Modifying a Minibinder Against an ArsR Family Regulator

The binder covered a largely helical surface on its target, an ArsR family transcriptional regulator from Planctomycetota. Aliphatic and aromatic side chains made up much of this surface, with charged and polar groups among them. All structures and binding effects described here came from computational prediction, and none was measured.

Target sequence: MAMPAYPDVFLALAEPLRREILELLGRRGRMGVTAIVETLRRPQPTVSKHLGVLRRTGLVSVAKLGRQRVYAVEAAPLRAVHDWTLMFERFWDHKLDRIQARAERAARADSGEPAAPTRRDIKRRERDGRS

Starting sequence of the 85-residue binder: NEIRFAGRTFRPRNRRDVEEALRFMRRHRRKVRAPLKALGLSSSEIRAIMEALKAAYMILLELYLRENGLGDIELSDEDFDEEED

Predicted complex (target, then binder):
């Protein structure tokens, strides 16, 4: 399986401030620019620029509430991030099993244990370290 | 009115259910890291992808909680970053 192209949503989510904006909107619901700026303590031109990127990628929608614009998170593009990982689900489960088996063999060899080719598929633990 | 994630369906109704969903999401996200390494992505690329996944999962859960009258349950990414027991 070839590696699929990243959805545009990944590029939008690569910027930490855009993630902060989305997380805030997820927690608080609809917010206007002023409230976002005050909560995050970031310059309004910067927040407005990132809201523009988020709107262009579909991650936020904007509506009028009285005289002000309010922004809300859109769930559908965020599901594309998760769906991207599902395209690898079978590959990743199979690949992870082989990576775990190789890591177990390497660990046993390092411990001085006489190596038999292992078929033990480890739960991982291997090198992703911590959470 | 439900969350579908990695072939599982969750309907959190309280903090315990939310924590259970987060643990599952954390495990799934962790499984992503190794295949990305095997595909030859750089550490910075993998880090960016892992952060995007965490953000997407947290935000989707936030939206579910608010939509279903559970907005008083605050999510903490501490559980998301902890090693599974």
């Amino acid at each position: 399986m070839a590696m699929p192209a990243y959805p545009d949503v990944f590029l939008a989510l690569a910027e930490p401030l855009r993630r902060e904006i989305l997380e805030l909107l997820g927690r608080r619901g609809r917010m206007g620019v002023t409230a976002i700026v005050e909560t995050l303590r970031r310059p309004q031109p910067t927040v407005s620029k990132h809201l523009g990127v988020l709107r262009r990628t579909g991650l936020v929608s904007v509506a009028k509430l009285g005289r002000q614009r309010v922004y809300a998170v859109e769930a559908a593009p965020l599901r594309a991030v998760h769906d991207w990982t599902l395209m690898f689900e079978r590959f990743w489960d199979h690949k992870l099993d082989r990576i775990q088996a190789r890591a177990e063999r390497a660990a046993r060899a390092d411990s001085g244990e006489p190596a038999a080719p292992t078929r033990r598929d480890i739960k991982r633990r291997e090198r992703d370290g911590r959470s | 009115n439900e969350i579908r994630f990695a072939g599982r369906t969750f309907r959190p109704r309280n903090r315990r259910d939310v924590e259970e969903a987060l643990r599952f999401m954390r495990r799934h996200r962790r499984k992503v890291r190794a295949p990305l390494k095997a595909l030859g992505l750089s550490s910075s690329e993998i880090r960016a992808i892992m952060e995007a996944l965490k953000a997407a999962y947290m935000i989707l859960l936030e939206l579910y909680l608010r939509e279903n009258g559970l907005g008083d349950i605050e999510l903490s990414d501490e559980d998301f970053d902890e090693e599974e027991d």

The binder's second helix supplied most of the starting interface, laying Ile49, Ala52, Leu53, Ala56, Ile59, Leu60 and Leu63 along the target. Its first helix lay against target Thr85, Phe91 and Trp92, while binder Phe5 and Ala6 met target His82. At each step, a script made one or two replacements in the best binder so far, called the parent.

Step 1 made Leu60Lys + Glu82Lys, and the variant ranked far worse than the parent. Binder Leu60 had rested against target Ala75, Leu78 and Arg79, whereas binder Glu82, in the terminal loop, had no lasting contact. The variant could not be placed reliably on the target. A charge in the mostly nonpolar site of Leu60 was the likelier cause, although neither replacement was tested alone.

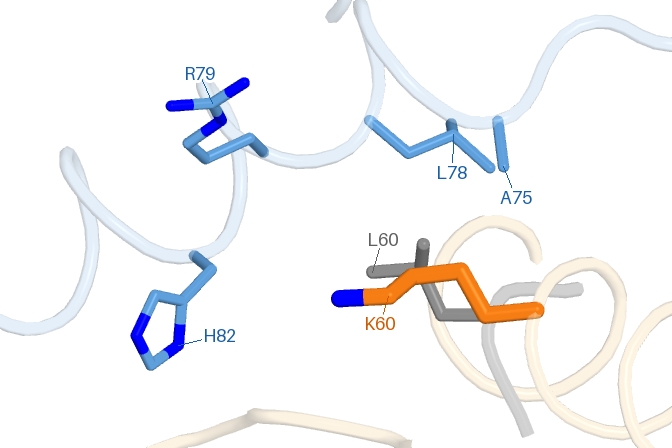
Leu60Lys is shown beside target Ala75, Leu78, Arg79 and His82, with the old side chain gray, the new one orange and target residues blue. In every panel, a dashed line is a polar contact in that particular model; the text follows the consensus of the predictions, so the two can differ.

Step 2, Ile49Val + Arg66Lys, was predicted to diminish binding greatly. On the binder's second helix, Ile49 had met the rings of target Tyr6, Phe10 and Trp84, and Arg66 had lain against target Arg27. No dependable complex emerged for the variant. Both replacements preserved chemical class, but valine's missing carbon may have left the aromatic site underfilled; a cost from lysine could not be excluded.

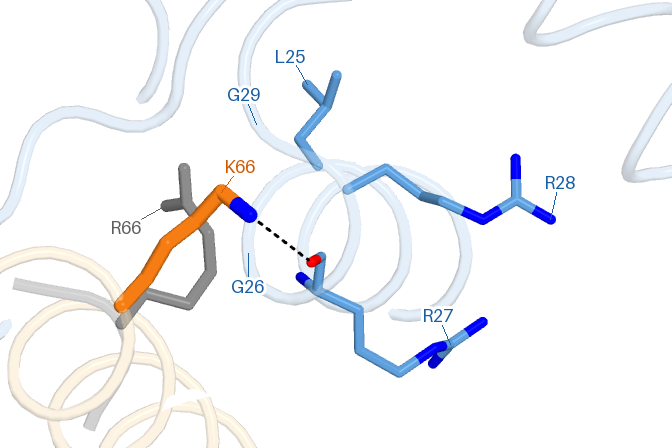
Arg66Lys is shown with target residues Leu25 through Gly29.

Step 3 introduced Leu53Val + Glu84Leu, which outperformed the parent in silico. Binder position 53, in the second helix, touched target Thr85 before and after, and binder position 84 formed no stable contact either way. Elsewhere, binder Tyr57 gained a hydrogen bond to target Thr85, and binder Ala34 reached target Trp92. The smaller valine may have let its neighbors settle closer, but the gain could be assigned only to the pair. Both replacements were carried forward.

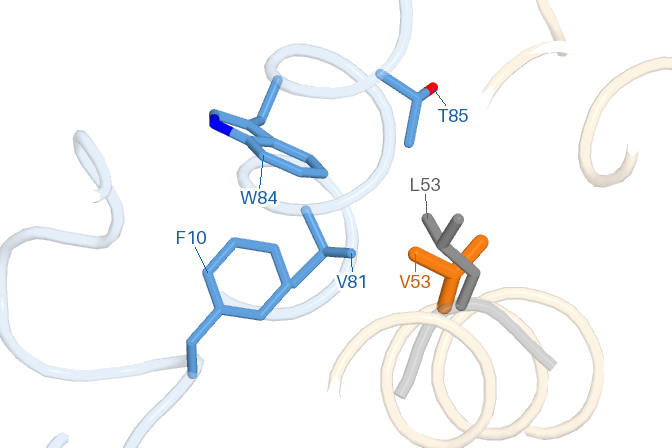
Leu53Val is shown with target Phe10, Val81, Trp84 and Thr85.

In step 4, Leu84Ile left computed binding essentially unchanged, and the parent was retained. Neither isomer engaged the target from this loop position, so their different branching presumably had little to act upon.

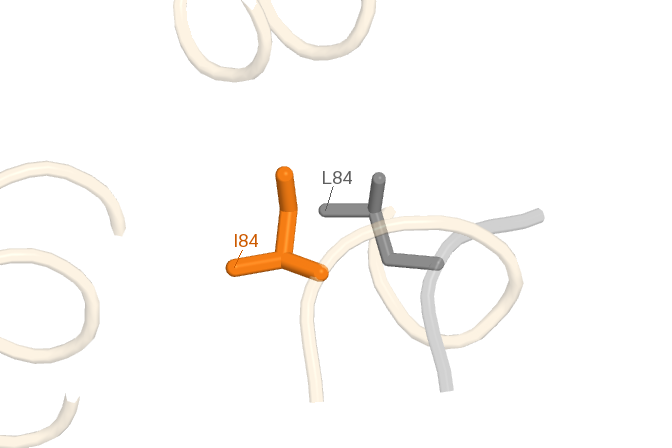
Leu84Ile is shown with the old binder superimposed on the new pose and no target residue near enough to draw.

Step 5, Leu41Tyr, ranked about level with the parent and was not adopted. Binder Leu41, in the loop between the helices, had no persistent partner in this parent, while tyrosine reached target Met3. A contact so near the end of the target chain may have been too mobile to contribute much.

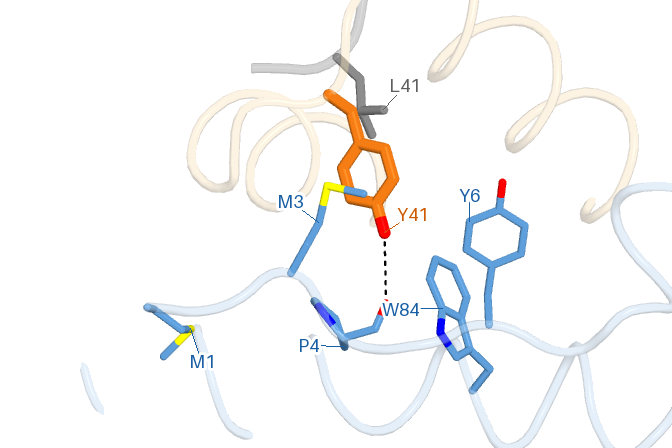
Leu41Tyr is shown with target Met1, Met3, Pro4, Tyr6 and Trp84.

With Ile59Met + Glu62Ala in step 6, computed binding went down sharply. Methionine kept the second helix in touch with target Leu22, Glu23 and Leu78, but lost isoleucine's contact with target Val73. Binder Glu62 had lain against target Gly26 and Arg27 and hydrogen bonded to the latter's backbone; alanine only grazed Gly26. Either the lost polar interaction or the exchange of a branched side chain for a flexible one could have accounted for the decline.

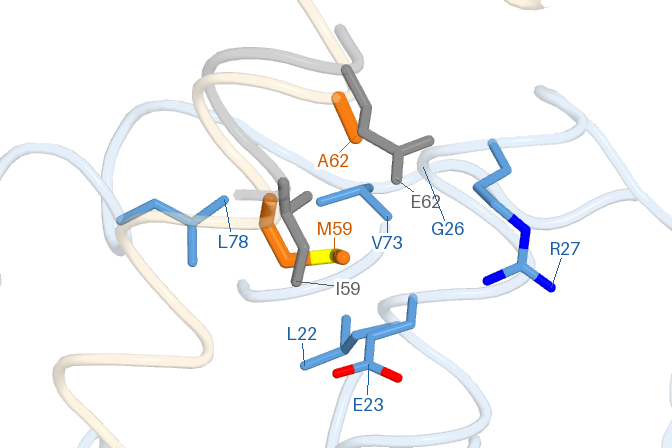
Ile59Met + Glu62Ala is shown with target Leu22, Glu23, Gly26, Arg27, Val73 and Leu78.

Step 7 brought Phe5Ser + Arg30Met, which was expected to reduce affinity. Phe5, on the binder's first strand, had leaned on target His82, which serine scarcely reached. Binder Arg4 moved against that histidine, but the backbone hydrogen bond to it from binder Ala6 disappeared. Since binder position 30 stayed out of the interface, removal of the aromatic ring seemed the more probable cause.

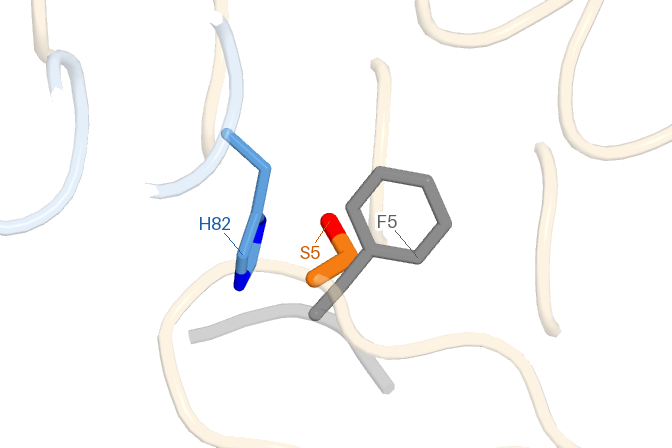
Phe5Ser is shown beside target His82, with the old binder superimposed on the new pose.

Step 8, Arg4Met + Arg66Pro, underperformed severely in silico. Binder Arg4 had only brushed target His82, and binder Arg66 had contacted target Arg27; the variant's position on the target was too uncertain to interpret. Proline, lacking an amide hydrogen, may have distorted the second helix, though its effect was not separated from that of the strand replacement.

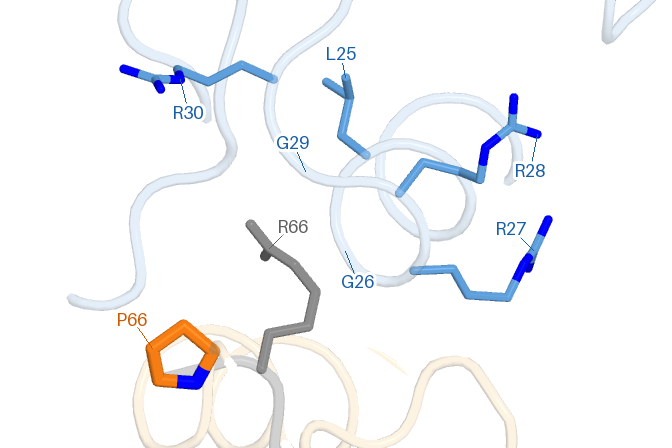
Arg66Pro is shown with target Leu25 through Arg30, the variant superimposed on the parent's pose.

Step 9 combined Arg30Leu + Glu45Met and made no appreciable difference to predicted binding. These positions, on the binder's first and second helices respectively, had no consistent target contact before or after. Their charges appeared dispensable, at least when removed together, and the parent remained in place.

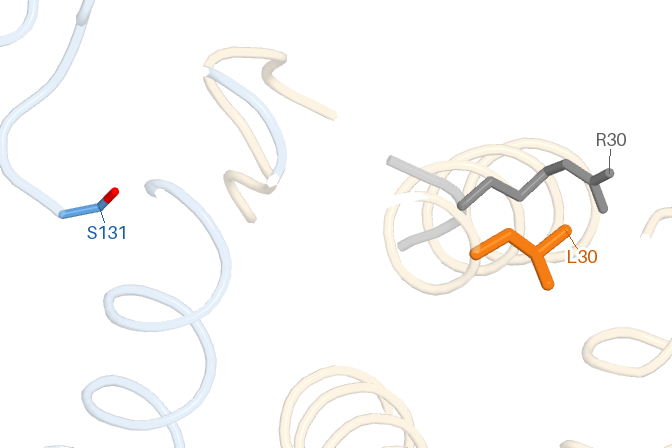
Arg30Leu is shown with target Ser131.

In step 10, Arg30Tyr + Glu51Phe ranked much worse. Binder position 30 again made no sustained contact. On the second helix, binder Glu51 had lightly touched target Arg19, and phenylalanine pressed against it more fully. Losing an acid near this positive group may have been costly, but the contacts alone did not explain so large a fall.

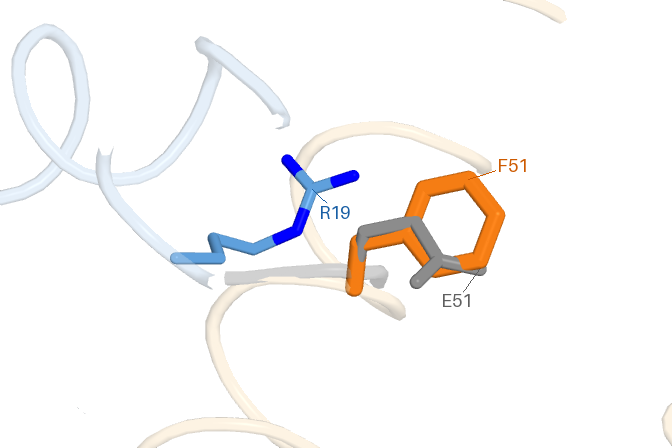
Glu51Phe is shown beside target Arg19.

Step 11, Arg66Asn, performed about as well as the parent in silico and was not kept. Where arginine had lain against target Arg27, asparagine hydrogen bonded to the backbone of target Gly26 and Arg27. Binder position 66 thus seemed to need neither length nor positive charge. This shifted suspicion in step 2 toward Ile49Val, without showing that lysine was harmless.

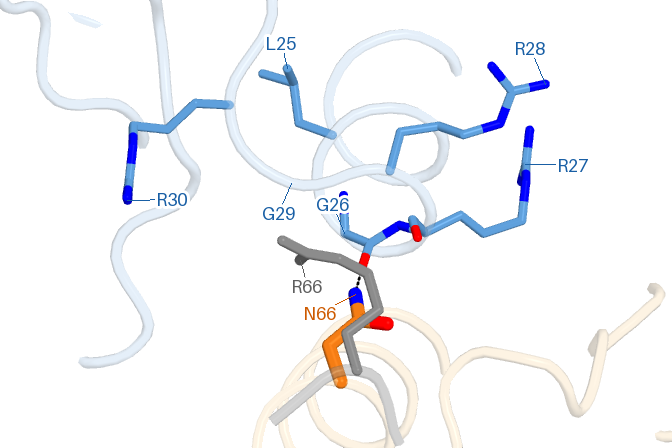
Arg66Asn is shown with target residues Leu25 through Arg30.

Step 12 made Ala52Val + Met58Lys, which was predicted to boost binding. Binder Ala52 had touched target Phe10 and Leu13, and valine extended this contact to target Ala14 and Val81. Binder Met58 had lacked a stable partner, whereas lysine formed a salt bridge with target Glu23. Fuller nonpolar packing and charge pairing along the second helix were both plausible contributors, apparently outweighing a lost contact between binder Ala56 and target Leu78. The double variant became the parent.

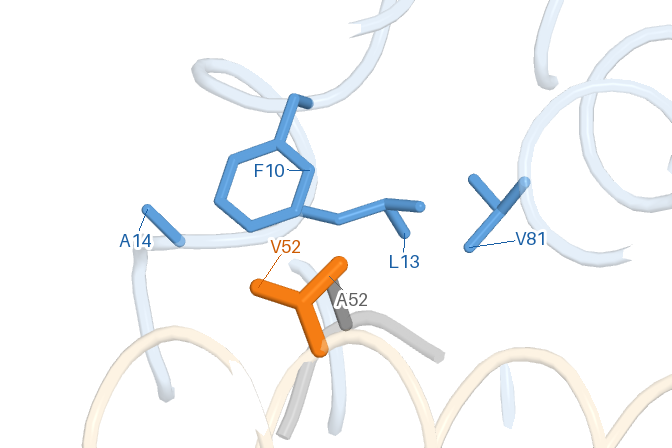
Ala52Val is shown with target Phe10, Leu13, Ala14 and Val81.

With Pro35Gly in step 13, computed binding went up. Proline, in the binder's first helix, had sat against target Phe88, Phe91 and Trp92, while glycine merely skimmed the two phenylalanines. Binder Leu36, Leu39 and Leu41 also parted from target Met3. However, binder His28 gained a hydrogen bond to the backbone of target Thr85, and binder Glu51 formed a salt bridge with target Arg19. The benefit was probably indirect, with removal of the rigid proline letting the binder seat differently. Glycine was carried forward.

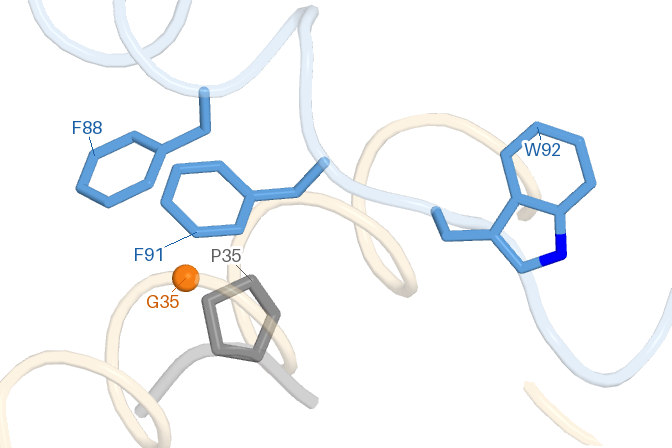
Pro35Gly is shown with target Phe88, Phe91 and Trp92.

Step 14, Arg27His + Lys58Tyr, underperformed the parent in silico. Binder position 27 had no regular contact in either form. Tyrosine still touched target Glu23 but could not reproduce lysine's salt bridge, and binder Tyr57 lost its packing against target Thr85. The result suggested that charge mattered more than bulk at binder position 58.

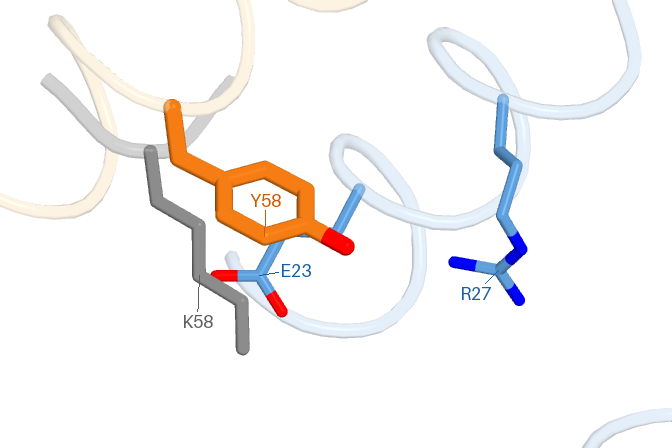
Lys58Tyr is shown with target Glu23 and Arg27.

Step 15 introduced Ala6Gln + Val32Ala and was expected to reduce affinity substantially. Glutamine kept the binder loop's backbone hydrogen bond to target His82, touched target Leu86 and hydrogen bonded to target Glu89. In the first helix, alanine retained valine's contact with target Phe88 but no longer reached target Thr85. Binder His28 lost its hydrogen bond to that threonine, binder Tyr57 lost its packing there, and the salt bridge from binder Glu51 disappeared. Disruption around Thr85 may have outweighed all the new contacts, which also included some with target Met3 and Tyr6, but neither replacement could be singled out.

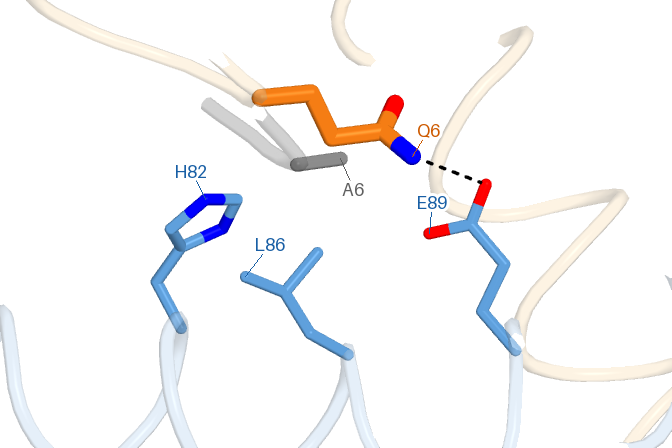
Ala6Gln is shown with target His82, Leu86 and Glu89.

In step 16, His28Arg + Tyr57Met ranked worse. Both original binder residues had touched and hydrogen bonded to target Thr85. Arginine instead formed a salt bridge with target Glu89, and methionine kept only the contact with target His82. The binder shifted, bringing its Ala6 against target Leu86. The new charge pair apparently did not make up for leaving the threonine.

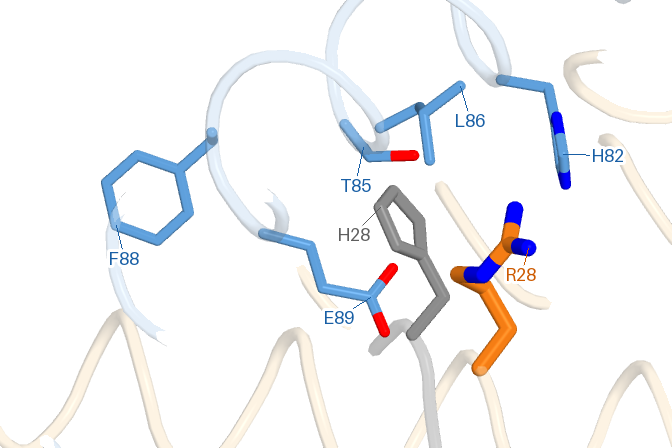
His28Arg is shown with target His82, Thr85, Leu86, Phe88 and Glu89.

Step 17, Leu36Trp + Ile59Glu, was predicted to diminish binding drastically. Binder Leu36 had contacted target Phe88, and binder Ile59 had fitted among target Leu22, Glu23 and Leu78. No trustworthy arrangement was found for the variant. Glutamate would have put a negative charge beside leucines and another acid, and tryptophan may have been too bulky for its site; either could have disrupted the interface.

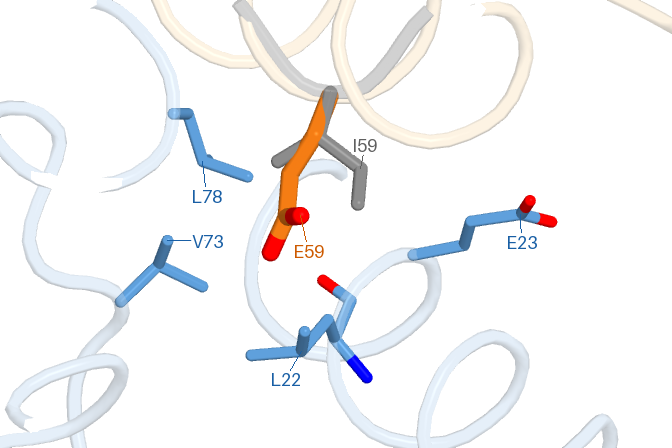
Ile59Glu is shown with target Leu22, Glu23, Val73 and Leu78, the variant superimposed on the parent's pose.

The best design was the one produced in step 13, carrying Pro35Gly + Ala52Val + Leu53Val + Met58Lys + Glu84Leu. It ranked far better than the starting binder, and its interface was predicted with confidence.

Final binder sequence: NEIRFAGRTFRPRNRRDVEEALRFMRRHRRKVRAGLKALGLSSSEIRAIMEVVKAAYKILLELYLRENGLGDIELSDEDFDEELD

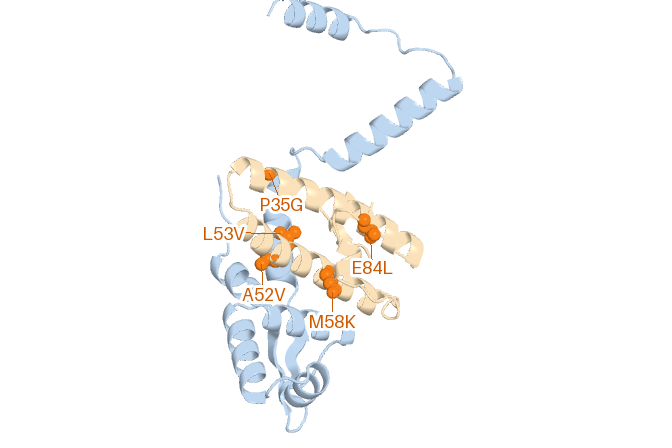
The whole final complex is shown with the target pale blue, the binder pale orange and side chains that differ from the start as orange spheres.

Overall, the predictions favored a second helix with a continuous aliphatic face: binder Ile49 against target Trp84, Val52 against target Phe10 and Leu13, Val53 against target Thr85, Ala56 against target Val81, and Ile59, Leu60 and Leu63 over the patch formed by target Leu22, Val73, Ala75 and Leu78. Beside this face they favored complementary charges, with binder Glu51 opposite target Arg19 and binder Lys58 opposite target Glu23. The preferred designs also enclosed target Thr85 with binder His28, Val32 and Tyr57, held binder Phe5 against target His82 and binder Glu62 against target Arg27, and had glycine rather than proline at binder position 35. Arginine and asparagine served about equally at binder position 66.

The changes to avoid were inferred from paired replacements and were therefore less certain. In the binder, the predictions disfavored charge at positions 59 and 60, smaller side chains at 5, 32, 49 and 62, aromatic rings in place of the charges at 51 and 58, proline at 66, and loss of the hydrogen bonds from 28 and 57 to target Thr85. Extra contacts at the rim brought no predicted gain when these central interactions were given up.